# Edit by edit: a small protein binder for an archaeal GNAT acetyltransferase

The target is an acetyltransferase (GNAT) domain protein from Archaea.

Target sequence: MVGLLFDASSEENEIIPEDKPSFSVRRAKRSDMAAVREMIETLFPSGRSRQLPGDKYLVAERKGLPIGFCHYRMRGKICYIAGLGVLAHYREHGVGSHLMAEVLYDADRKGIQTTYLKVRALNSATKLYLQFGFFERRMGETLLLVRKRQN

Starting binder sequence: EEYKSQFYDNIPLKDDKINEQIILDALLEQGIINKSEDLKKVTKRGDNFFFVEAETKDFAYDIIVFRFGDKLFILGRKRPLN

Predicted structure:
């Protein structure tokens, strides 16, 4: 279900970003959700982002325009990242890592012990997840990425 | 709701290790805090990921520090002390 559209080459370009980010990350408002869904359809044309009760969305925006998102939910001590994506044109500036940092911060404050996501066996975002402490657990053509709360 | 109080910055990170002194120096260099006593707590959540609490005369700070590539990133929020 979880699709991740990171271009590794674009993310590698973002490893050497500007001195200050040209975007911000915030909680999505109800008024953002039409733009967020459009962005999700662009990034995951064959998939659908189903919103369940209590789901949370972060939006990365530049000059008032959404350029990235993170869709996640927390149940008990577990956080599931249902989707994380950055529009291809904007993958140069660390947007994905900022989205991840904010999700992990929110999860930590809520007492989350385990965060996970699923990706196709593609290498486009592995560097990001490993840097934030995720481990790979192979599930055939799907990689399960798991992060335990670290002390 | 509080993203107007948010700030983002980065500095070069020459070492592969991140410790409390590197974080303190970064916060001082960026002008986020004014003295070492302003740094209240560093919570390590991985080799490259830290939560930091700081407090100056007028503000409390909740800060995320993480490494990406050869840079240390600082993402934070400040709120008035009453």
């Amino acid at each position: 279900m979880v699709g991740l559209l990171f271009d590794a080459s674009s993310e590698e370009n973002e490893i050497i970003p500007e001195d200050k980010p040209s975007f911000s990350v915030r909680r999505a408002k109800r008024s953002d959700m039409a733009a967020v869904r459009e962005m999700i359809e662009t990034l995951f044309p064959s998939g659908r982002s189903r919103q369940l009760p209590g789901d949370k969305y972060l939006v990365a925006e530049r000059k008032g325009l959404p350029i990235g998102f993170c869709h996640y939910r927390m149940r008990g001590k577990i956080c599931y990242i249902a989707g994380l994506g950055v529009l291809a044109h904007y993958r140069e500036h660390g947007v994905g890592s900022h989205l991840m940092a904010e999700v992990l911060y929110d999860a930590d404050r809520k007492g989350i012990q385990t965060t996970y996501l699923k990706v196709r066996a593609l290498n486009s975002a592995t560097k990001l997840y490993l840097q934030f402490g995720f481990f790979e657990r192979r599930m055939g053509e799907t990689l399960l990425l798991v992060r335990k709360r670290q002390n | 709701e509080e993203y107007k109080s948010q700030f983002y910055d980065n500095i070069p990170l020459k070492d592969d290790k991140i410790n409390e002194q590197i974080i303190l120096d970064a916060l001082l260099e960026q002008g986020i805090i004014n003295k070492s006593e302003d740094l209240k707590k560093v919570t390590k959540r991985g080799d490259n990921f830290f939560f930091v609490e700081a407090e100056t005369k007028d503000f409390a700070y909740d800060i995320i520090v993480f490494r990406f590539g050869d840079k240390l990133f600082i993402l934070g929020r400040k709120r008035p002390l009453n």

Everything below is computed, not measured: the structures are models, and the effect of each edit was inferred from how a structure prediction model judged the interface.

1. The first candidate carried D to A at position 9, and this variant was predicted to bind the target worse than the parent, meaning the best design so far (here, the starting one). The parent stayed as it was. D9 sits on the binder's first strand and had no steady contact with the target. The alanine that replaced it had none either, though the modelled pose shifted. The edit swapped a charged side chain for a small, neutral one, but the contacts alone don't explain the loss.

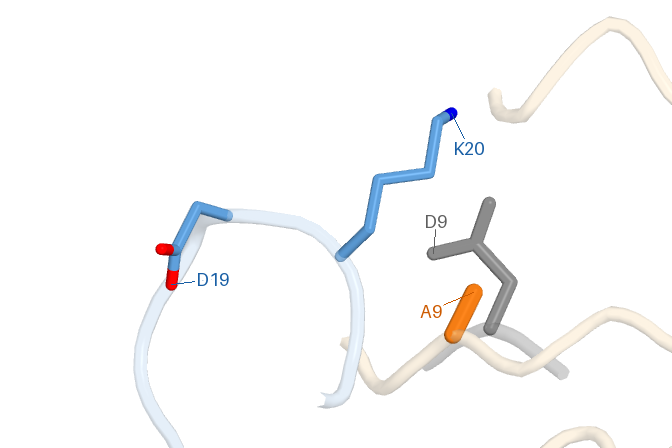
D to A at position 9, with the old side chain in gray, the new one in orange, and the target's D19 and K20 in blue. Here and below, any dashes link polar atoms that lie close in one sampled model; the text goes by what most predictions agree on, which may be fewer bonds.

2. Here's my read on R to L at position 45: probably a large loss in affinity, so the parent was kept. R45 is on the binder's second strand, and in the parent it did many jobs. Its side chain paired with the target's D108 in a salt bridge, hydrogen-bonded to N151 and to the backbone of Q150, and lay against R149, a like charge. Its own backbone also hydrogen-bonded to the target's R147. With leucine, the model no longer settled on a confident placement for this residue. A likely reason is that leucine has no charge to offer D108 and cannot hydrogen-bond through its side chain.

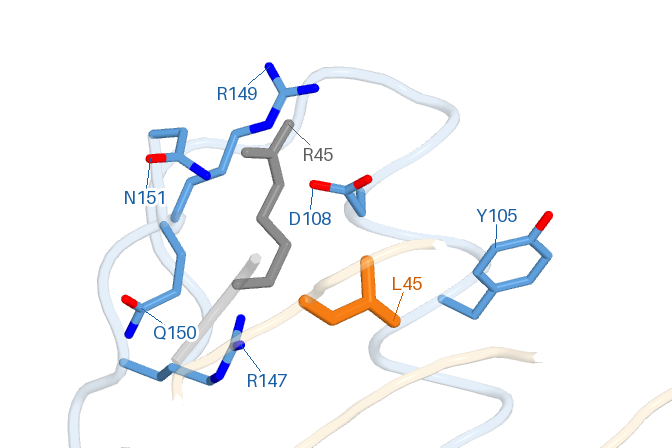
R to L at position 45, shown with the target's Y105, D108, R147, R149, Q150 and N151.

3. In silico, the affinity of the variant with F to V at position 49 and G to D at position 69 was on par with the parent, which was not replaced. F49, on the third strand, had nestled against the target's A101, L104 and F132; the smaller valine kept only F132. In a loop, G69 had made only slight contact with the target's Q131. The new aspartate formed a salt bridge with K127 and hydrogen bonds to Q131, and the binder's Y3 gained one to E102. Perhaps the new polar contacts offset the lost packing, but the two edits were never separated.

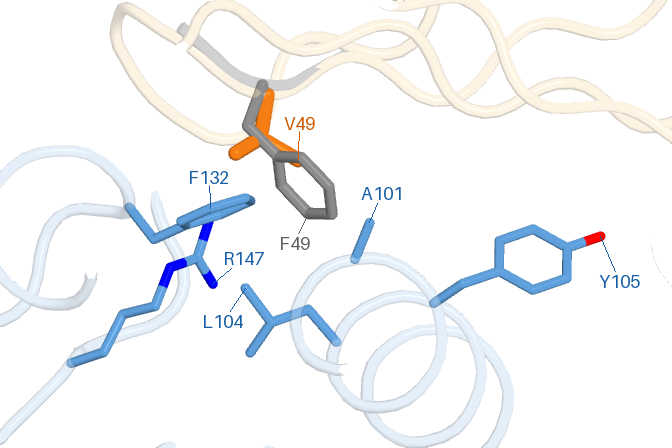
F to V at position 49, shown with the target's A101, L104, Y105, F132 and R147.

4. The variant with F to D at position 49 was likely to bind the target far less avidly than the parent, and it was dropped. This was the same third-strand position, where the parent's phenylalanine rested on the target's A101, L104 and F132. The model gave the aspartate no reliable position, so there are no new contacts to read. The probable reason is polarity: a negative charge gains nothing from a largely nonpolar patch and pays a price for leaving water.

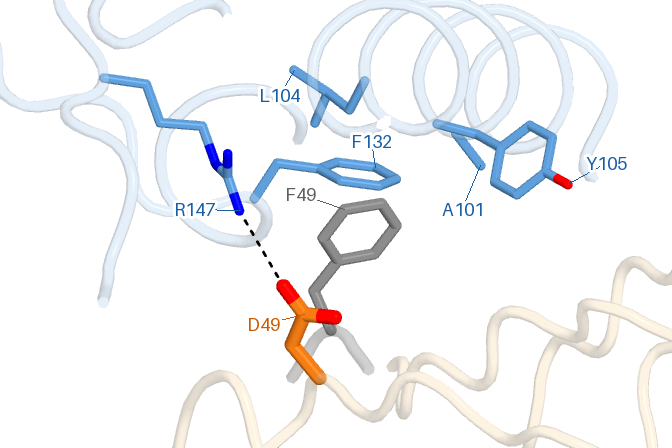
F to D at position 49, shown with the target's A101, L104, Y105, F132 and R147.

5. F to Q at position 66 plus F to W at position 68 on the binder: predicted binding well down vs. the parent, which remained in place. Both residues are on the fourth strand. F66 had packed against the target's S97, A101 and F132, and F68 against S97, L128 and Q131. Neither replacement was placed with confidence. Glutamine is polar where the parent had a greasy ring, and tryptophan is bulkier than phenylalanine, so either could plausibly have hurt. The pair doesn't say which did.

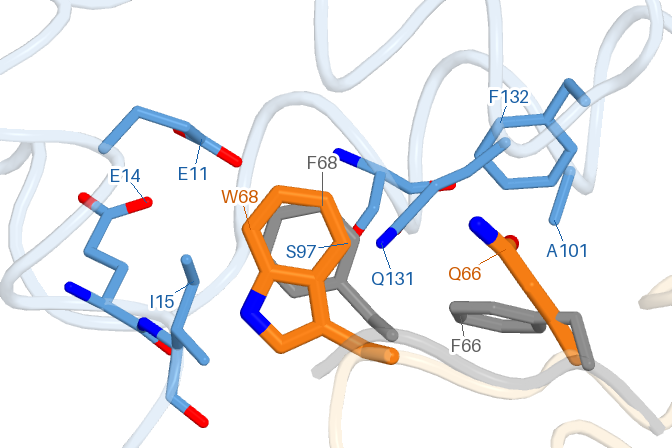
F to Q at position 66 and F to W at position 68, laid onto the earlier design's pose, with the target's E11, E14, I15, S97, A101, Q131 and F132.

6. The candidate with R to Q at position 45 and F to E at position 73 was predicted to bind the target much worse than the parent, so neither edit was carried forward. Q45 kept the backbone hydrogen bond to the target's R147 but lost the arginine's contacts with D108, R149, Q150 and N151. On the fifth strand, F73 had packed on the target's H98, and E73 hydrogen-bonded to that histidine instead. The binder's F68 also moved, leaving L128 and Q131 for H93 and G94. Losing the positive charge beside D108 is a reasonable suspect, though the pair leaves the blame shared.

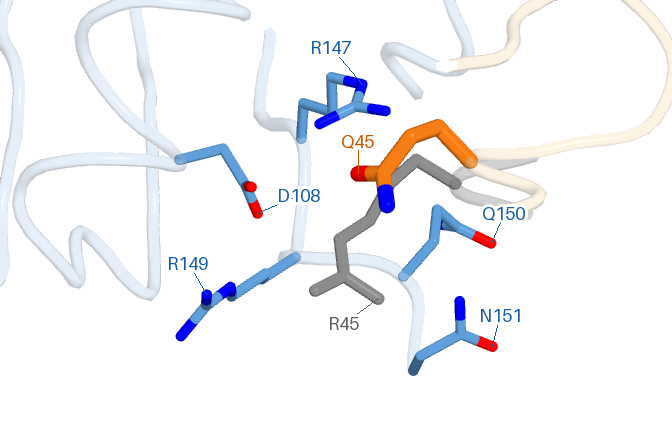
R to Q at position 45, shown with the target's D108, R147, R149, Q150 and N151.

7. Here's my read on F to M at position 49: probably no real difference, and the parent stood. Methionine touched the same three target residues as the phenylalanine before it: A101, L104 and F132. That fits the result. Methionine is nonpolar, long and flexible, so it can plausibly fill much of the same space without an aromatic ring.

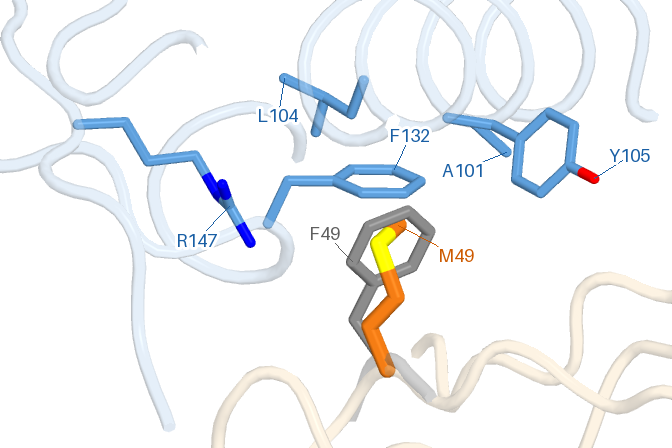
F to M at position 49, shown with the target's A101, L104, Y105, F132 and R147.

8. In silico, the affinity of the variant with R to L at position 45 and F to I at position 49 declined sharply relative to the parent, which was retained. The first edit had already brought a large predicted loss by itself, and removing the arginine's charge next to the target's D108 is probably enough to account for this one. In the parent, F49 had covered A101, L104 and F132. Neither new side chain was modelled with confidence, so this candidate says almost nothing about isoleucine at 49.

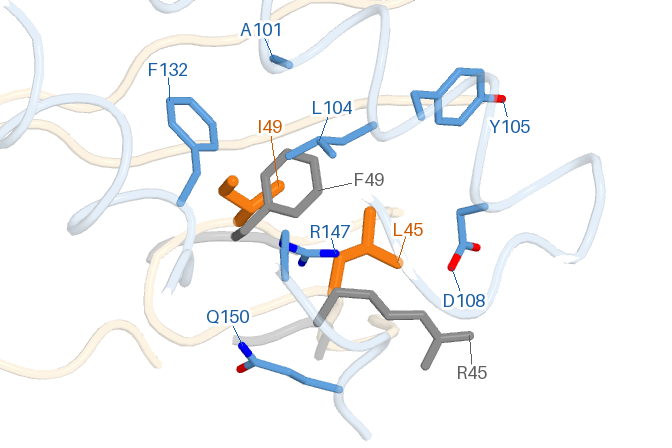
R to L at position 45 and F to I at position 49, laid onto the earlier design's pose, with the target's A101, L104, Y105, D108, F132, R147 and Q150.

9. The variant with K to M at position 44 and N to T at position 48 was likely to bind the target far less avidly than the parent, and neither edit was kept. K44, on the second strand, had grazed the target's Q150 and N151, and N48, in the loop that follows, had grazed Q131. Neither replacement had a trustworthy position in the model. The parent's contacts here were so light that they don't explain a loss this large, and the edits were not tried apart.

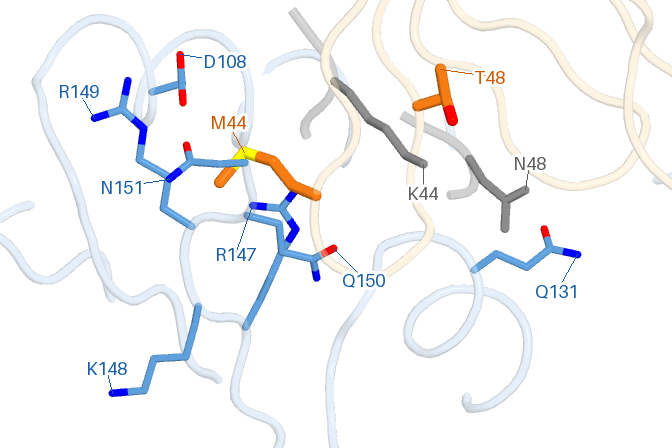
K to M at position 44 and N to T at position 48, laid onto the earlier design's pose, with the target's D108, Q131, R147, K148, R149, Q150 and N151.

10. Q to V at position 6 plus R to N at position 45 on the binder: predicted binding far down vs. the parent, which was unchanged. Q6, on the first strand, had made only slight contact with the target's V25. R45 had held the salt bridge to D108 and the hydrogen bonds around Q150 and N151. The new residues were not confidently placed. Asparagine is polar but short and uncharged, so it could not replace the salt bridge. That makes position 45 the likelier source of the loss, without clearing position 6.

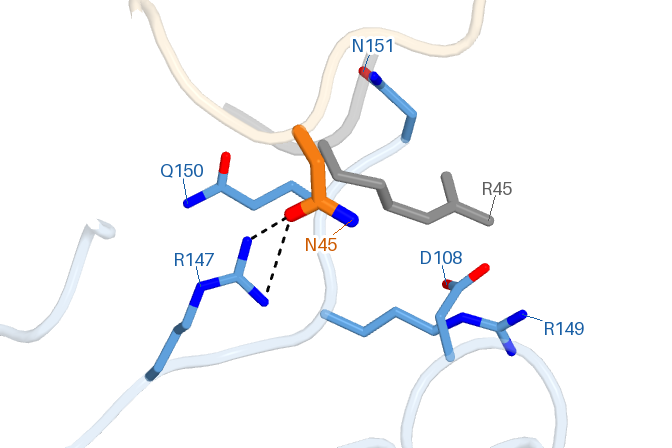
R to N at position 45, shown with the target's D108, R147, R149, Q150 and N151.

11. The candidate pairing R to L at position 45 with D to Q at position 62 was predicted to bind the target much worse than the parent, and it was set aside. D62, on the fourth strand, had only brushed the target's Y105, while R45 had carried the salt bridge to D108. Neither new side chain had a confident position. The leucine had been enough for a large predicted loss when tried alone, so whatever the glutamine did at 62 is hidden here.

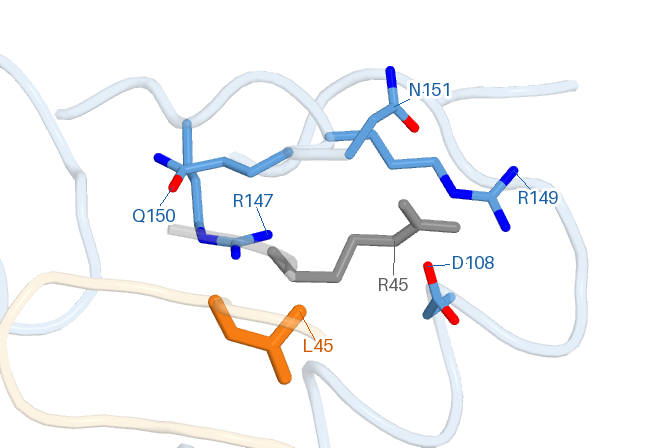
R to L at position 45, shown with the target's D108, R147, R149, Q150 and N151.

12. Here's my read on R to F at position 67 with K to N at position 71: probably a large loss in affinity, so the parent carried on. R67, on the fourth strand, had lightly touched the target's Q131, and F67 made a backbone hydrogen bond to it. K71, on the fifth strand, had no steady contact before or after. The pose shifted, and the binder's R77 came to pack against the target's Y105. On paper those contacts look like small gains, so they don't explain the result.

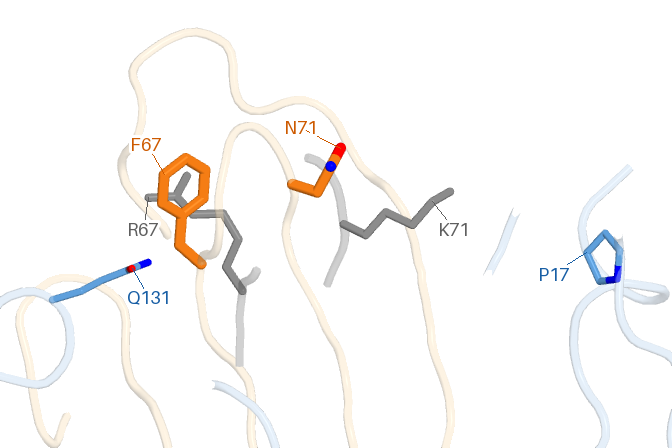
R to F at position 67 and K to N at position 71, shown with the target's P17 and Q131.

13. In silico, the affinity of the variant with I to A at position 64 and K to Q at position 71 dropped far below the parent's, and the parent was kept. I64, on the fourth strand, had packed against the target's A101, E102 and Y105, while K71 had touched nothing steadily. The model was unsure where both replacements sat. Alanine is nonpolar like isoleucine but much smaller, so it probably left part of that surface uncovered. Still, the two edits came together.

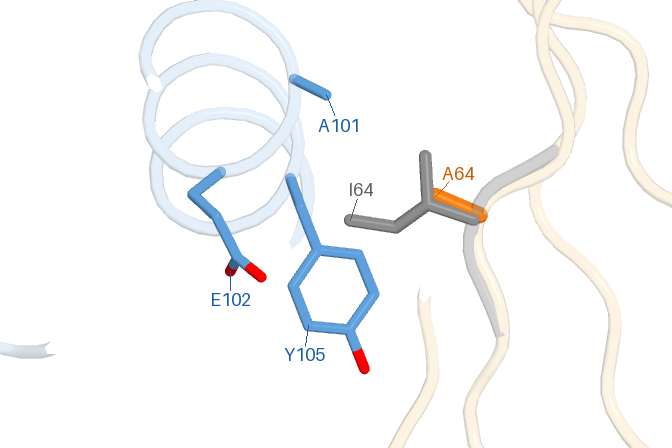
I to A at position 64, laid onto the earlier design's pose, with the target's A101, E102 and Y105.

14. The variant with R to Q at position 45, this time alone, was likely to bind the target far less avidly than the parent, which was not replaced. Q45 hydrogen-bonded to the target's R147 through both backbone and side chain, but the salt bridge to D108 was gone, as were the contacts with R149, Q150 and N151. The pose shifted too: F68 swapped L128 and Q131 for H93 and G94, F73 left H98, and R77 met Y105. Glutamine can hydrogen-bond but carries no charge, which probably matters beside D108.

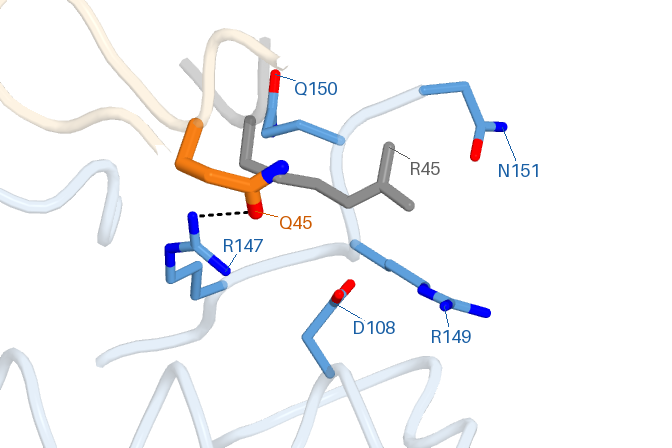
R to Q at position 45 as a single edit, shown with the target's D108, R147, R149, Q150 and N151.

15. G to A at position 46 plus F to L at position 66 on the binder: predicted binding far down vs. the parent, which held its place. G46, on the second strand, had barely met the target's Q150. F66 had packed on S97, A101 and F132. Neither new residue was placed with confidence. Leucine is still greasy but smaller than phenylalanine and lacks its ring, so it may have covered the target less well. The added methyl group at 46 could also have contributed.

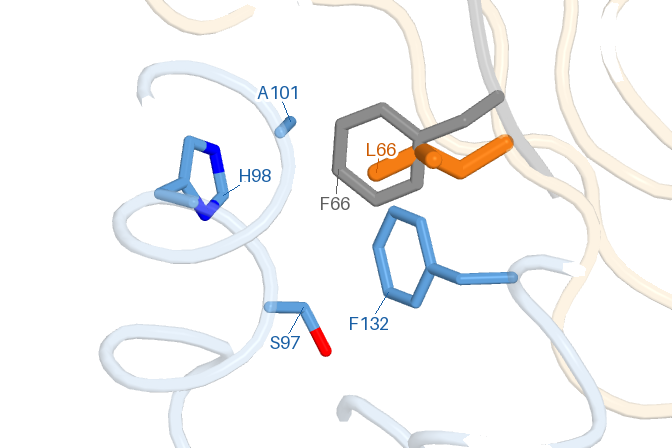
F to L at position 66, shown with the target's S97, H98, A101 and F132.

16. The candidate with F to Q at position 7 and F to L at position 49 was predicted to bind the target better than the parent, so both edits were carried forward in a new parent. F7, on the first strand, had no steady target contact; Q7 lightly touched F23 and H98. L49 kept its packing on the target's L104 and F132 but let go of A101. Elsewhere, the binder's S5 gained a hydrogen bond to E102, while F73 lost H98. Leucine suits a nonpolar patch, and glutamine is more at home near water than phenylalanine, but the gain can't be divided between them.

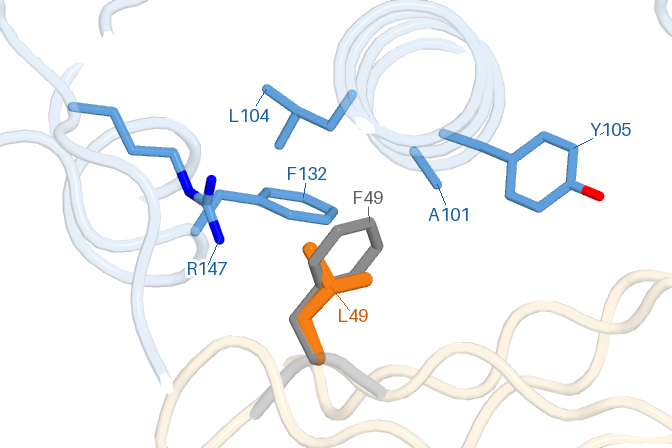
F to L at position 49, shown with the target's A101, L104, Y105, F132 and R147.

17. Here's my read on D to A at position 9, now on the new parent: probably a gain in affinity, and the edit was carried forward alongside Q7 and L49. As before, neither the aspartate nor the alanine made steady contact with the target. The same edit had been predicted to hurt the starting design, so its effect seems to depend on the surrounding sequence. The contacts don't show why.

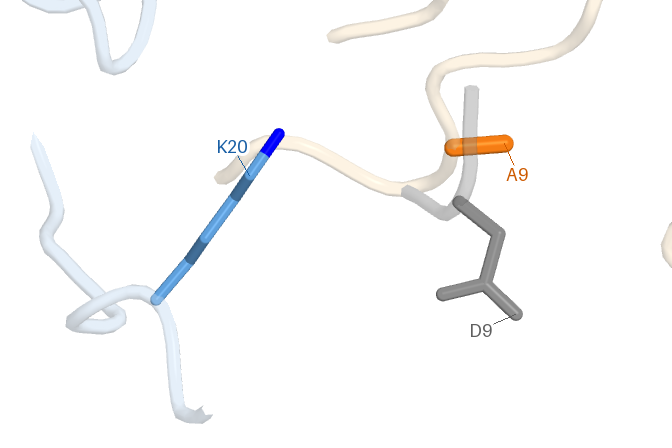
D to A at position 9 on the newer parent, shown with the target's K20.

18. In silico, the affinity of the variant with R to L at position 45 fell far below that of the current parent, which was left unchanged. This time the leucine was visible in the model. It still lay against the target's D108 and kept the backbone hydrogen bond to R147, and the binder's F51 picked up L104. What went missing was the salt bridge to D108, the side chain's hydrogen bond to the backbone of Q150, and the packing on R149. Touching D108 was apparently no substitute for pairing with its charge.

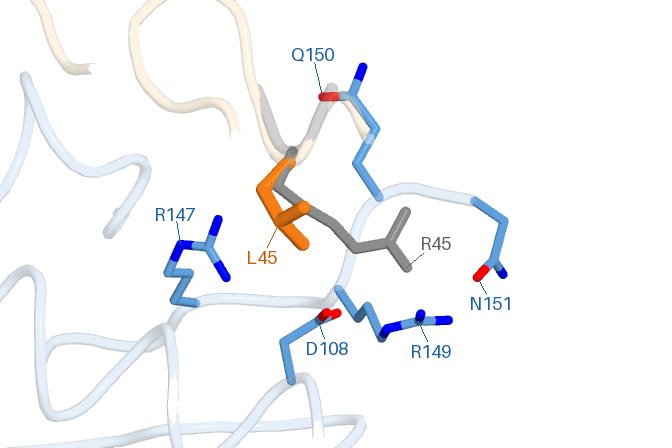
R to L at position 45 on the newer parent, shown with the target's D108, R147, R149, Q150 and N151.

The best design overall was therefore the one with Q7, A9 and L49. It was predicted to bind far better than the starting binder, with a confidently modelled interface.

Final binder sequence: EEYKSQQYANIPLKDDKINEQIILDALLEQGIINKSEDLKKVTKRGDNLFFVEAETKDFAYDIIVFRFGDKLFILGRKRPLN

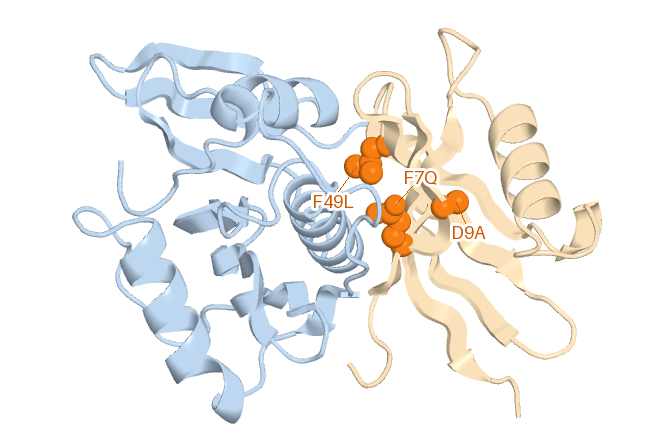
The whole final complex, with the target in pale blue, the binder in pale orange, and the side chains that differ from the start as orange spheres.

What does this target want from a binder? Above all, the predictions favor arginine at position 45, where it pairs with the target's D108 and reaches the backbone of Q150. Leucine and glutamine each brought a large predicted loss on their own, and asparagine did so alongside another edit. Neither grease nor an uncharged polar group seems to stand in for that positive charge.

Position 49 wants a nonpolar side chain against L104 and F132, but it is not fussy about shape. Phenylalanine and methionine came out level, valine held up alongside a second edit, and leucine was part of a predicted improvement. Aspartate is the thing to avoid.

Along the fourth strand, the predictions favor keeping I64 and the phenylalanines at 66 and 68, which cover A101, Y105, F132 and L128. Smaller, polar or bulkier replacements there all coincided with large losses, though always in pairs, so the evidence for any one position is softer. In the final model, R77 pairs with E102, K4 pairs with E61, and S5 hydrogen-bonds to H98 and E102. Those contacts look worth preserving, but no edit tested them directly.

Finally, light contact doesn't mean an edit is safe. Paired edits at 44 and 48, and at 67 and 71, brought large predicted losses that the contacts didn't explain, and alanine at 9 changed from harmful to helpful as the parent changed. The predictions favor holding the charged and greasy anchors steady, and retesting peripheral edits whenever the parent changes.